Tuning an antibody Fv against an HxlR-family regulator

The target was a bacterial transcriptional regulator of the HxlR family: MAHDESPHDGWHCPAERTLEFLSGKWRPMVIYWLMDGPLRFNALQRRLGGVTHRTLSKTLKEMESDGLLSRRDYGEIPPRVDYSLTEKGRSLRPVLEAMAAWAEAGR

The starting binder, with VH and VL each numbered sequentially, was: VH: EVQLVQSGAEVKKPGASVKVSCKASGYTFTDDFIYWVRQAPGQGLEWIGEIDPETGATNFNEKFKSRATLTVDTSTSTAYLELSSLRSEDTAVYYCARGEFIDYWGQGTLVTVSS VL: DIQMTQSPSSLSASVGDRVTITCKASQNIYDLLAWFQQKPGKAPKGLIYSASKLLSGVPSRFSGSGSGTDFTLTISSLQPEDFATYYCQQSFSDYRTFGQGTKVEIK

Backbone model:
Amino acid sequence: MAHDESPHDGWHCPAERTLEFLSGKWRPMVIYWLMDGPLRFNALQRRLGGVTHRTLSKTLKEMESDGLLSRRDYGEIPPRVDYSLTEKGRSLRPVLEAMAAWAEAGR
Amino acid sequence: EVQLVQSGAEVKKPGASVKVSCKASGYTFTDDFIYWVRQAPGQGLEWIGEIDPETGATNFNEKFKSRATLTVDTSTSTAYLELSSLRSEDTAVYYCARGEFIDYWGQGTLVTVSS
Amino acid sequence: DIQMTQSPSSLSASVGDRVTITCKASQNIYDLLAWFQQKPGKAPKGLIYSASKLLSGVPSRFSGSGSGTDFTLTISSLQPEDFATYYCQQSFSDYRTFGQGTKVEIK
């Protein structure tokens, strides 16, 4: 296990950092739906199903602050703002796929 | 051009119901939520609720949840607010609005509740 | 409930003045705040979304700033058509709430 590698000052379990980015029910699902391209707030809310506006608002702002996604304002009329994954957010795809494979294997 | 055109003014007695319509044009009706806001004379703006025209899902200010009904007719691109058990304090201009940023508003519908 | 408190409730100003209106949220709403202008007998008109982004067709003398709980609308040089009531509105929570309004009157 990675946490056994080094007793150096500042050592931490590397998976802890990943869990900080994927905490809660909704963050992994947001990443999943944004893999196929940018979505507006209402489109994300429809796809997630059962998420409240407050919870989604908070989740998206926290993920933006964490550098996992960004908002893009197209300057259109009517105004259109999309959410899209950053490179950092997209790099979590293999992690999510591993979690899904583990769950599908009955573990 | 986006337009939201509301039904005309109404005068109601206490205890009655009112149904306000909001016909949308200039965009794909099911793309955005419709929001309902009211303004009593000389007062500020008060959010009533919202409806997703694609699914019919609604969300309400708790103050109105027991008396307000939001519906849509996607074949006519029209949203409806029905408010029941009217009281004199329900006298207000009722607005519909659309979009994530509430960027387009209807012209308003005055509902007067008087005995 | 997220309460939105505007200051001042009203103000008198002359054409050319710099006008500042503040809006305080009872809890963190990130930048999910909009500003609206309303003239008597008219529907509200959007000015600012996402705290600082101008809607199309809004004059550049309007600007918005702030995040978290404290927000400001500024009119850099008041024009005759700017005498109106201004409302802030939050969109973070499950329902939207408006400030009580600020009436800008001619001195």
């Amino acid at each position: 296990m990675a946490h056994d590698e080094s007793p150096h000052d500042g050592w931490h379990c590397p998976a802890e950092r990943t869990l900080e980015f994927l905490s809660g029910k909704w963050r992994p699902m947001v990443i999943y739906w944004l893999m196929d391209g940018p979505l507006r707030f209402n489109a994300l809310q429809r796809r997630l199903g059962g998420v409240t506006h407050r919870t989604l608002s908070k989740t998206l702002k926290e993920m933006e602050s964490d550098g996992l996604l960004s908002r893009r304002d197209y300057g259109e009329i009517p105004p259109r703002v999309d959410y899209s994954l950053t490179e950092k957010g997209r790099s979590l795809r293999p992690v999510l796929e591993a979690m899904a494979a583990w769950a599908e294997a009955g573990r | 051009e986006v337009q939201l055109v509301q039904s005309g003014a109404e005068v109601k007695k206490p205890g009655a119901s009112v149904k306000v319509s909001c016909k949308a044009s200039g965009y794909t009706f099911t793309d955005d939520f419709i929001y309902w806001v009211r303004q009593a004379p000389g007062q500020g703006l008060e959010w009533i609720g919202e409806i997703d025209p694609e699914t019919g899902a609604t969300n309400f200010n708790e103050k109105f949840k027991s008396r307000a009904t939001l519906t849509v007719d996607t074949s006519t691109s029209t949203a409806y607010l029905e408010l029941s058990s009217l009281r004199s304090e329900d006298t207000a201009v009722y607005y519909c609005a659309r979009g994530e940023f509430i960027d387009y508003w209807g012209q308003g519908t005055l509902v007067t509740v008087s005995s | 409930d997220i309460q939105m408190t505007q200051s001042p409730s009203s103000l008198s100003a002359s054409v050319g003045d710099r006008v500042t209106i503040t809006c305080k949220a009872s809890q963190n709403i990130y930048d999910l705040l909009a500003w609206f202008q309303q003239k008597p007998g008219k529907a509200p008109k959007g000015l600012i979304y996402s705290a600082s982004k101008l809607l199309s067709g809004v004059p550049s003398r309007f600007s918005g700033s702030g995040s978290g709980t404290d927000f400001t609308l500024t009119i850099s040089s008041l024009q005759p058509e700017d005498f109106a009531t201004y409302y802030c509105q939050q969109s973070f929570s499950d329902y939207r709430t408006f400030g009580q309004g600020t009436k800008v009157e001619i001195k």

Every structure and binding effect described here was predicted by computation, and none was measured.

1. We begin with VH F33H+E54L. VH Phe33 had rested against target Asn42, while VH Glu54 had lain along target Arg46 and formed a salt bridge with it. Predicted binding under this pair was greatly improved, and it became the incumbent, the design to build on and beat. His33 only grazed Asn42, and Leu54 kept the packing against Arg46 without the charge. VH Val2 reached target Pro78, but several polar VL contacts disappeared. The contacts did not explain so large a gain, and neither swap could take the credit alone.

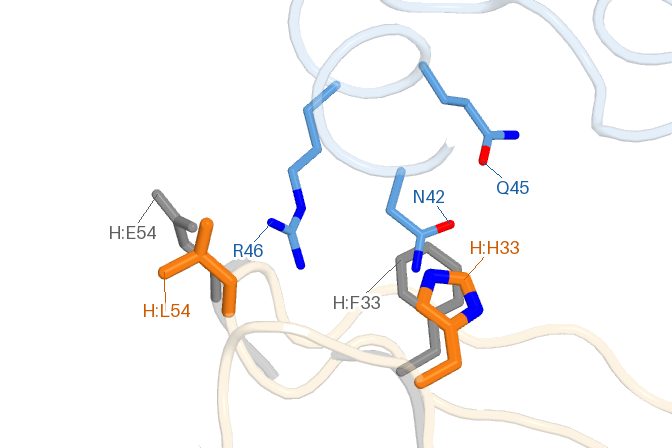
VH F33H+E54L beside target Asn42, Gln45 and Arg46, with old side chains in gray, new ones in orange and target residues in blue. Each close-up shows one of several predicted models, with close polar atoms joined by dashes; a bond that most other predictions lack is treated as absent in the text.

2. Next came VH D52A, at an aspartate that had made a salt bridge with target Arg46. Given this swap, the binder was expected to bind worse, so the incumbent stayed. Ala52 hardly reached Arg46, and VH Thr30 lost its backbone hydrogen bond to the same arginine. Contacts gained elsewhere apparently could not make up for leaving Arg46 without its acidic partner.

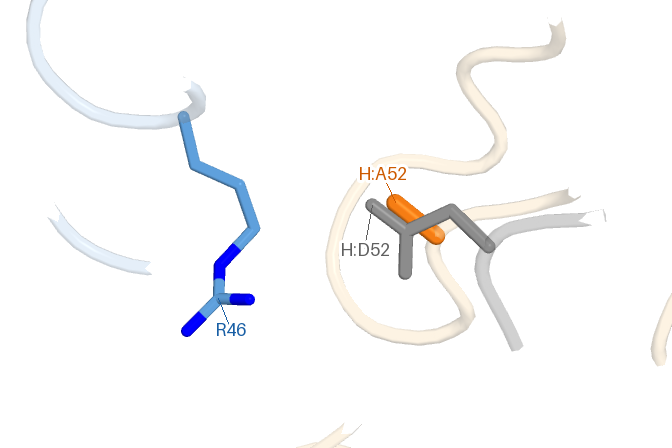
VH D52A beside target Arg46.

3. This trial was VL Y49R+R96H. VL Tyr49, a framework residue, had pressed against target Asp73 and hydrogen-bonded to it, while VL Arg96 had just brushed target His53. In the computational screen, the pair was predicted to weaken binding greatly and was dropped. No reliable bound arrangement emerged. Arginine might seem a natural partner for aspartate, but it may have been a poor substitute for a flat, rigid ring.

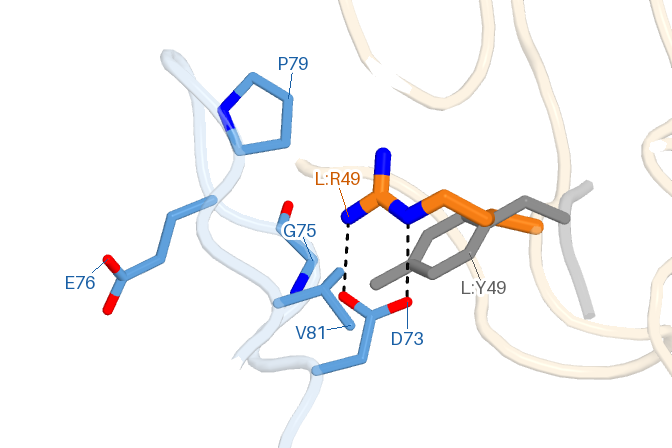
VL Y49R among target Asp73, Gly75, Glu76, Pro79 and Val81.

4. VL S93D changed a serine that had made only glancing contact with target His53 and Arg54. As for this swap, the prediction was tighter binding, and it joined the incumbent. Asp93 formed a salt bridge with Arg54, and VL Asp31 recovered a bridge to target Arg71. A short acidic side chain probably put its charge just where Arg54 could use it.

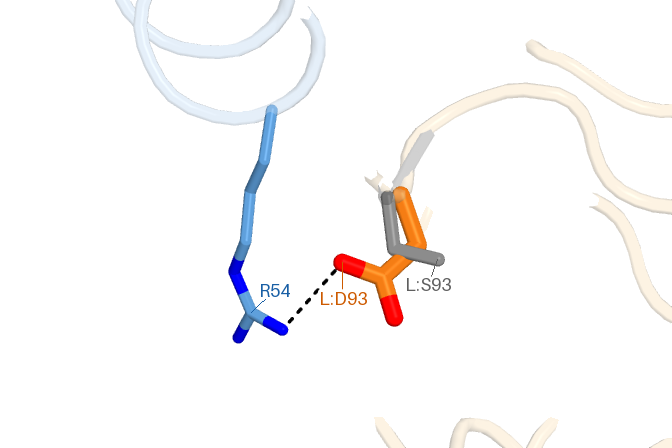
VL S93D beside target Arg54.

5. Then came VH L54V + VL D93S. The leucine had leaned on target Arg46, and the aspartate had paired with target Arg54. Modelled binding under these swaps was impaired, and neither was kept. Val54 still touched Arg46, but Ser93 traded the salt bridge for a backbone hydrogen bond to target His53, and VH Arg98 sat near the like charge of target Arg40. Undoing the previous gain was a likely cause, leaving valine's own effect unclear.

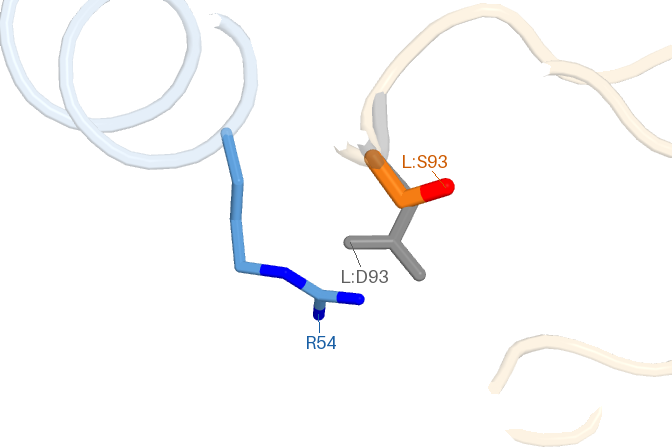
VL D93S beside target Arg54.

6. VL Y49R+F92Y altered two aromatic residues. VL Tyr49 had hydrogen-bonded to target Asp73 and lain against it and Pro79. VL Phe92 had covered target Arg54, Ser57 and Lys58, with a backbone hydrogen bond to Ser57. With these swaps, the binder was expected to bind far worse, and the incumbent held. The variant could not be placed with confidence. Suspicion fell on Y49R, shared with trial 3, although it was never tested alone.

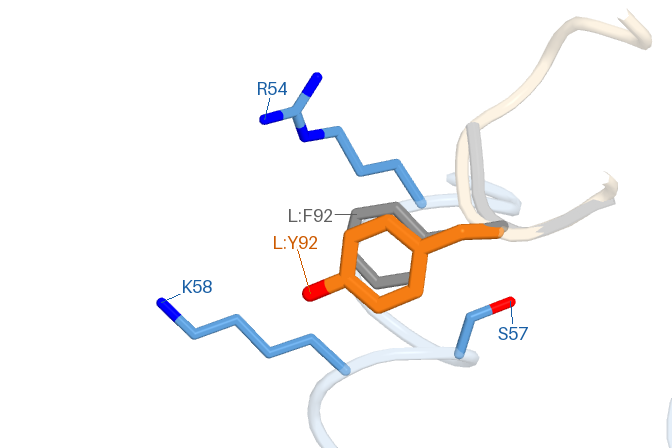
VL F92Y, laid onto the earlier design's pose, with target Arg54, Ser57 and Lys58.

7. In VH D52N + VL S91E, the old aspartate had bridged to target Arg46, and the old serine had made a backbone hydrogen bond to target His53. The screen predicted much weaker binding, and the pair was set aside. Glu91 kept the backbone bond, but Asn52 scarcely met Arg46. As in trial 2, losing the charge at VH 52 probably hurt, though the glutamate may have added to the cost.

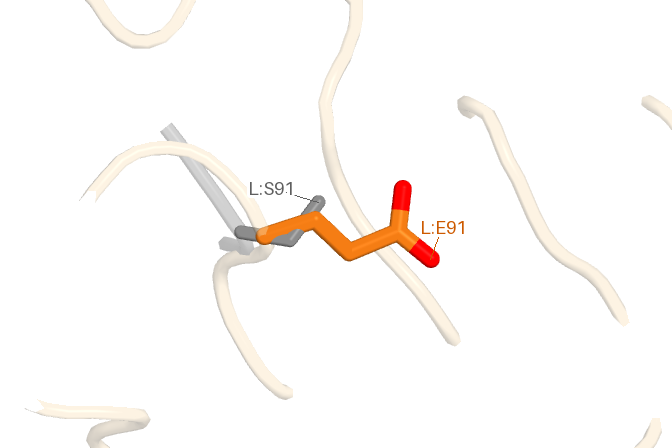
VL S91E, with no target residue close enough to be drawn.

8. VL D31N+Y49F made two conservative changes. VL Asp31 had formed salt bridges with target Lys61 and Arg71, and VL Tyr49 had sat against target Asp73 and Pro79, hydrogen-bonding to the former. For this pair, the forecast was far looser binding, so the incumbent remained. There was no trustworthy complex to inspect. One swap removed a charge and the other a hydroxyl, suggesting that similar shape was not enough at one or both sites.

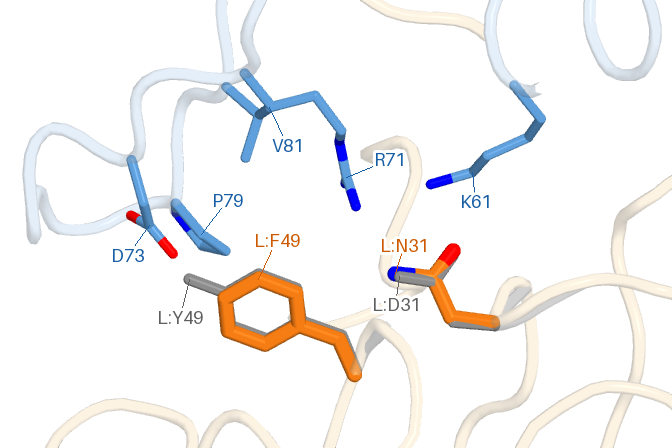
VL D31N+Y49F, laid onto the earlier design's pose, with target Lys61, Arg71, Asp73, Pro79 and Val81.

9. VL Y49M changed only that tyrosine, with its hydrogen bond to target Asp73 and its packing against Asp73 and Pro79. Computed binding under this swap was severely impaired, and it was discarded. Met49 still touched both residues and reached target Val81, but the hydrogen bond was gone, as was one from VL Asp94 to the backbone of target Arg54. Hydrophobic contact alone apparently could not replace a ring carrying a hydroxyl.

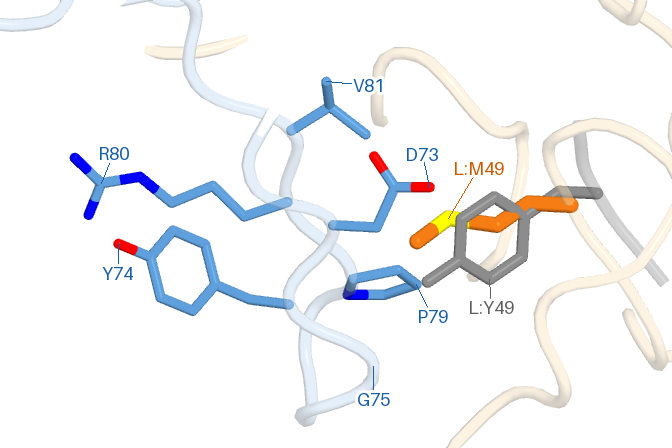
VL Y49M among target Asp73, Tyr74, Gly75, Pro79, Arg80 and Val81.

10. VH D31Q + VL D31Y replaced an aspartate in each chain. The VH residue had made a backbone hydrogen bond to target Arg40, and the VL residue had bridged to target Lys61 and Arg71. Given both swaps, the binder was predicted to bind much worse, and neither was carried forward. No dependable structure resulted. Because a backbone bond can survive a side-chain change, the lost VL charge seemed the likelier cause.

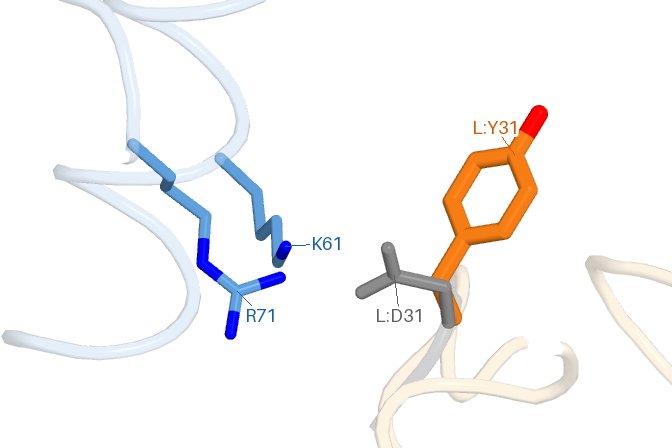
VL D31Y, laid onto the earlier design's pose, with target Lys61 and Arg71.

11. The next trial was VH D103F + VL S50A+D93G+D94F. VH Asp103 had touched target Pro79, and VL Ser50 had hydrogen-bonded to target Arg71. VL Asp93 had paired with target Arg54, while VL Asp94 had bonded to the backbone of target His53 and Arg54. In the screen, the set was predicted to weaken binding sharply and was rejected. Its position on the target was uncertain. Stripping polar partners from a basic surface plausibly did the damage, but no single swap could be blamed.

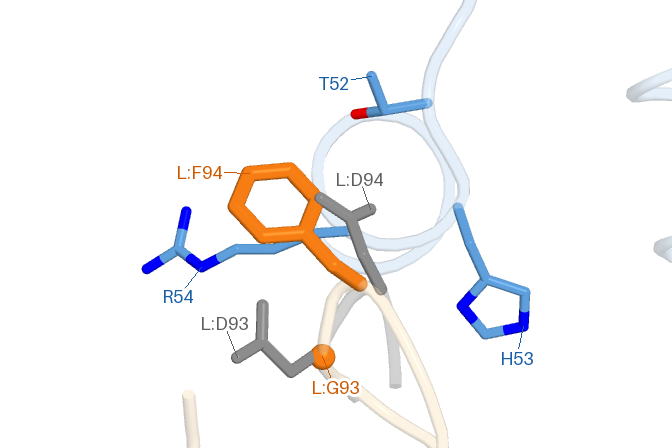
VL D93G+D94F beside target Thr52, His53 and Arg54.

12. VH D32E+D52R + VL S50M+S91R followed. VH Asp32 and Asp52 had bridged to target Arg40 and Arg46, respectively. VL Ser50 had hydrogen-bonded to target Arg71, and VL Ser91, through its backbone, to target His53. On this combination, the prediction was much looser binding, and the incumbent stood. No convincing complex formed in the model. The added arginines may have been repelled by a surface already rich in positive charge.

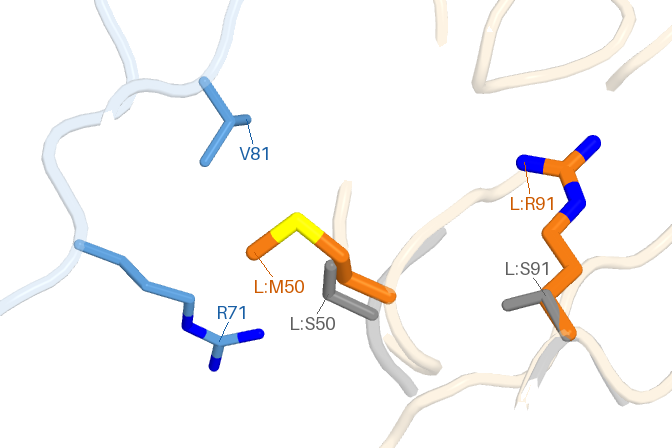
VL S50M+S91R with target Arg71 and Val81.

13. VL D93E lengthened, by one methylene, the acid that had paired with target Arg54. Predicted binding under this swap was greatly impaired, so aspartate stayed. Glu93 kept the salt bridge and even packed against Arg54, but VL Gln27 lost its hydrogen bond to that arginine, and VL Asp94 lost its bond to the arginine's backbone. The longer side chain probably preserved its own interaction at its neighbors' expense.

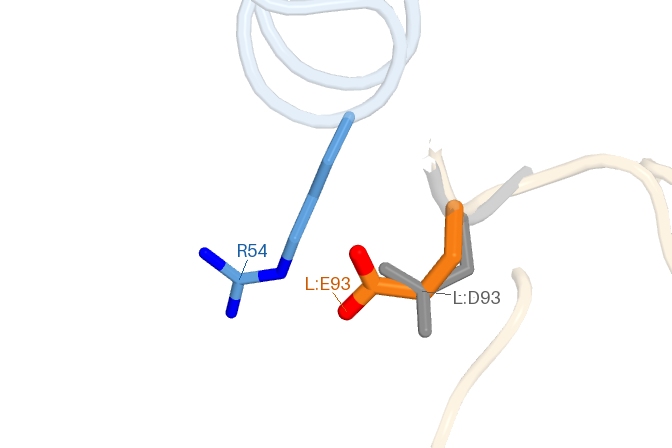
VL D93E beside target Arg54.

14. VL S56A+S91N replaced two serines. VL Ser56 had rested on target Ile77, and VL Ser91 had made its backbone hydrogen bond to target His53. With this pair, the binder was expected to bind better, and it became the incumbent. Ala56 stayed against Ile77, and Asn91 added a side-chain hydrogen bond to His53, although VL Asp31 lost its bridge to target Arg71. The extra bond, a less polar neighbor for isoleucine, or both could have helped.

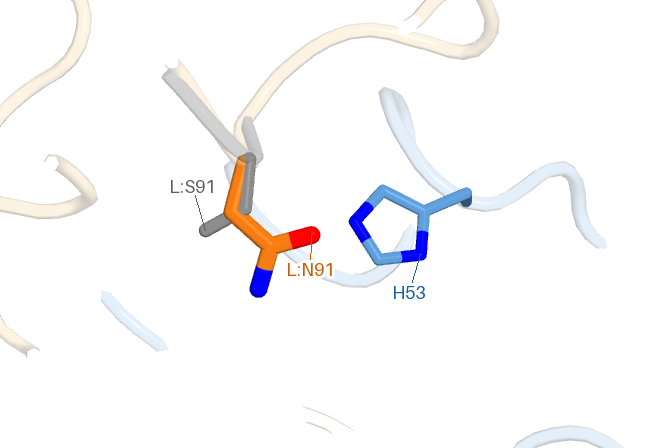
VL S91N beside target His53.

15. VH H33F + VL D93S restored two starting residues. The histidine had skimmed target Asn42 and Gln45, and the aspartate had bridged to target Arg54. The screen predicted far weaker binding, and the incumbent was retained. Phe33 settled against Asn42 again, and Ser93 made a backbone hydrogen bond to target His53 while VL Asn91 lost its own. The missing salt bridge probably contributed, as in trial 5, but phenylalanine's share could not be separated.

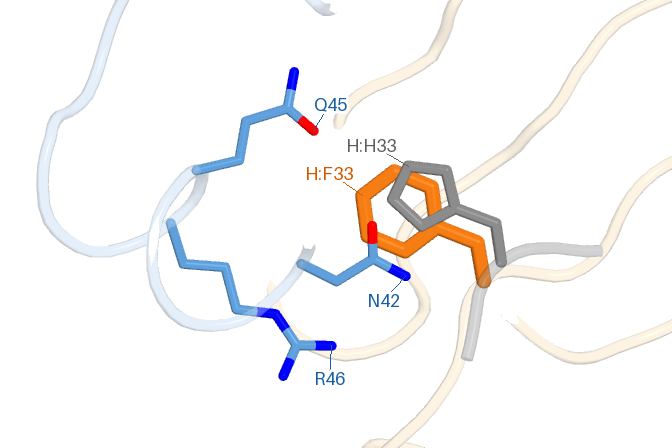
VH H33F beside target Asn42, Gln45 and Arg46.

16. This trial combined VH D103L + VL S50E+S52N+L55M. VH Asp103 and VL Leu55 had both lain against target Pro79, VL Ser50 had hydrogen-bonded to target Arg71, and VL Ser52 had made no lasting contact. As for this set, the prediction was tighter binding, and it became the incumbent. Glu50 bridged to target Lys61 and Arg71, Leu103 and Met55 stayed on Pro79, and Asn52 found no steady partner. The new charge pairing or a more hydrophobic setting for the proline may have outweighed two apparent costs: VL Lys53 sat near the like charge of Arg71, and VH Asp31 lost its backbone bond to target Arg40.

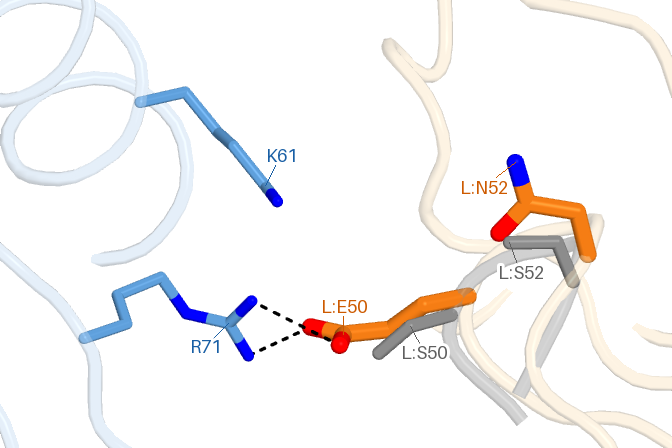
VL S50E+S52N with target Lys61 and Arg71.

The design from trial 16 was the best overall and was predicted to bind far better than the start. It carried VH F33H+E54L+D103L and VL S50E+S52N+L55M+S56A+S91N+S93D.

Its sequence was: VH: EVQLVQSGAEVKKPGASVKVSCKASGYTFTDDHIYWVRQAPGQGLEWIGEIDPLTGATNFNEKFKSRATLTVDTSTSTAYLELSSLRSEDTAVYYCARGEFILYWGQGTLVTVSS VL: DIQMTQSPSSLSASVGDRVTITCKASQNIYDLLAWFQQKPGKAPKGLIYEANKLMAGVPSRFSGSGSGTDFTLTISSLQPEDFATYYCQQNFDDYRTFGQGTKVEIK

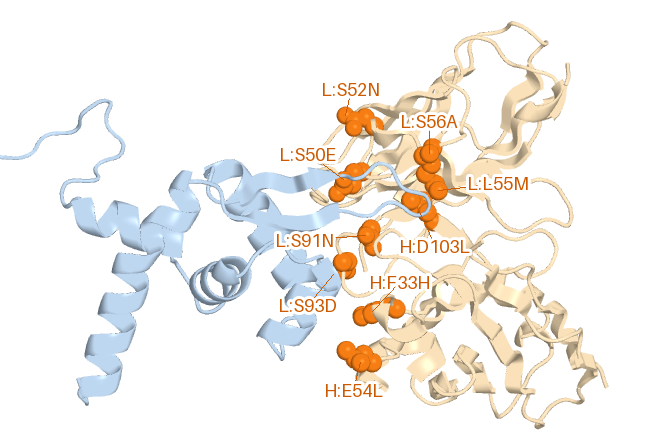
The whole final complex, with the target in pale blue, the binder in pale orange and the side chains that differ from the start as orange spheres.

So what did this target want? The predictions favored acids placed against its basic residues: VH Asp52 at target Arg46, VL Asp93 at target Arg54, and VL Asp31 and Glu50 at the patch formed by target Lys61 and Arg71. Single swaps supported the first two, while the others were changed only in combinations. In the final model, VH Asp32 and Glu100 also paired with target Arg40.

Around those charges, the favored design kept VL Tyr49 for both packing and hydrogen bonding at target Asp73. It surrounded target Pro79 with hydrophobic VH Phe101, VH Leu103 and VL Met55, and laid VL Phe92 across the target helix bearing Arg54. VL Gln27, Asn91 and Asp94 supplied hydrogen bonds around target His53 and Arg54.

The predictions argued against neutralizing VH Asp52 or VL Asp93, replacing VL Tyr49 and, less directly, removing VL Asp31 or adding arginines. Charge alone was not a sufficient guide: VH 54 gave up an acid in a much improved design, while at VL 93 even glutamate was strongly disfavored in place of aspartate.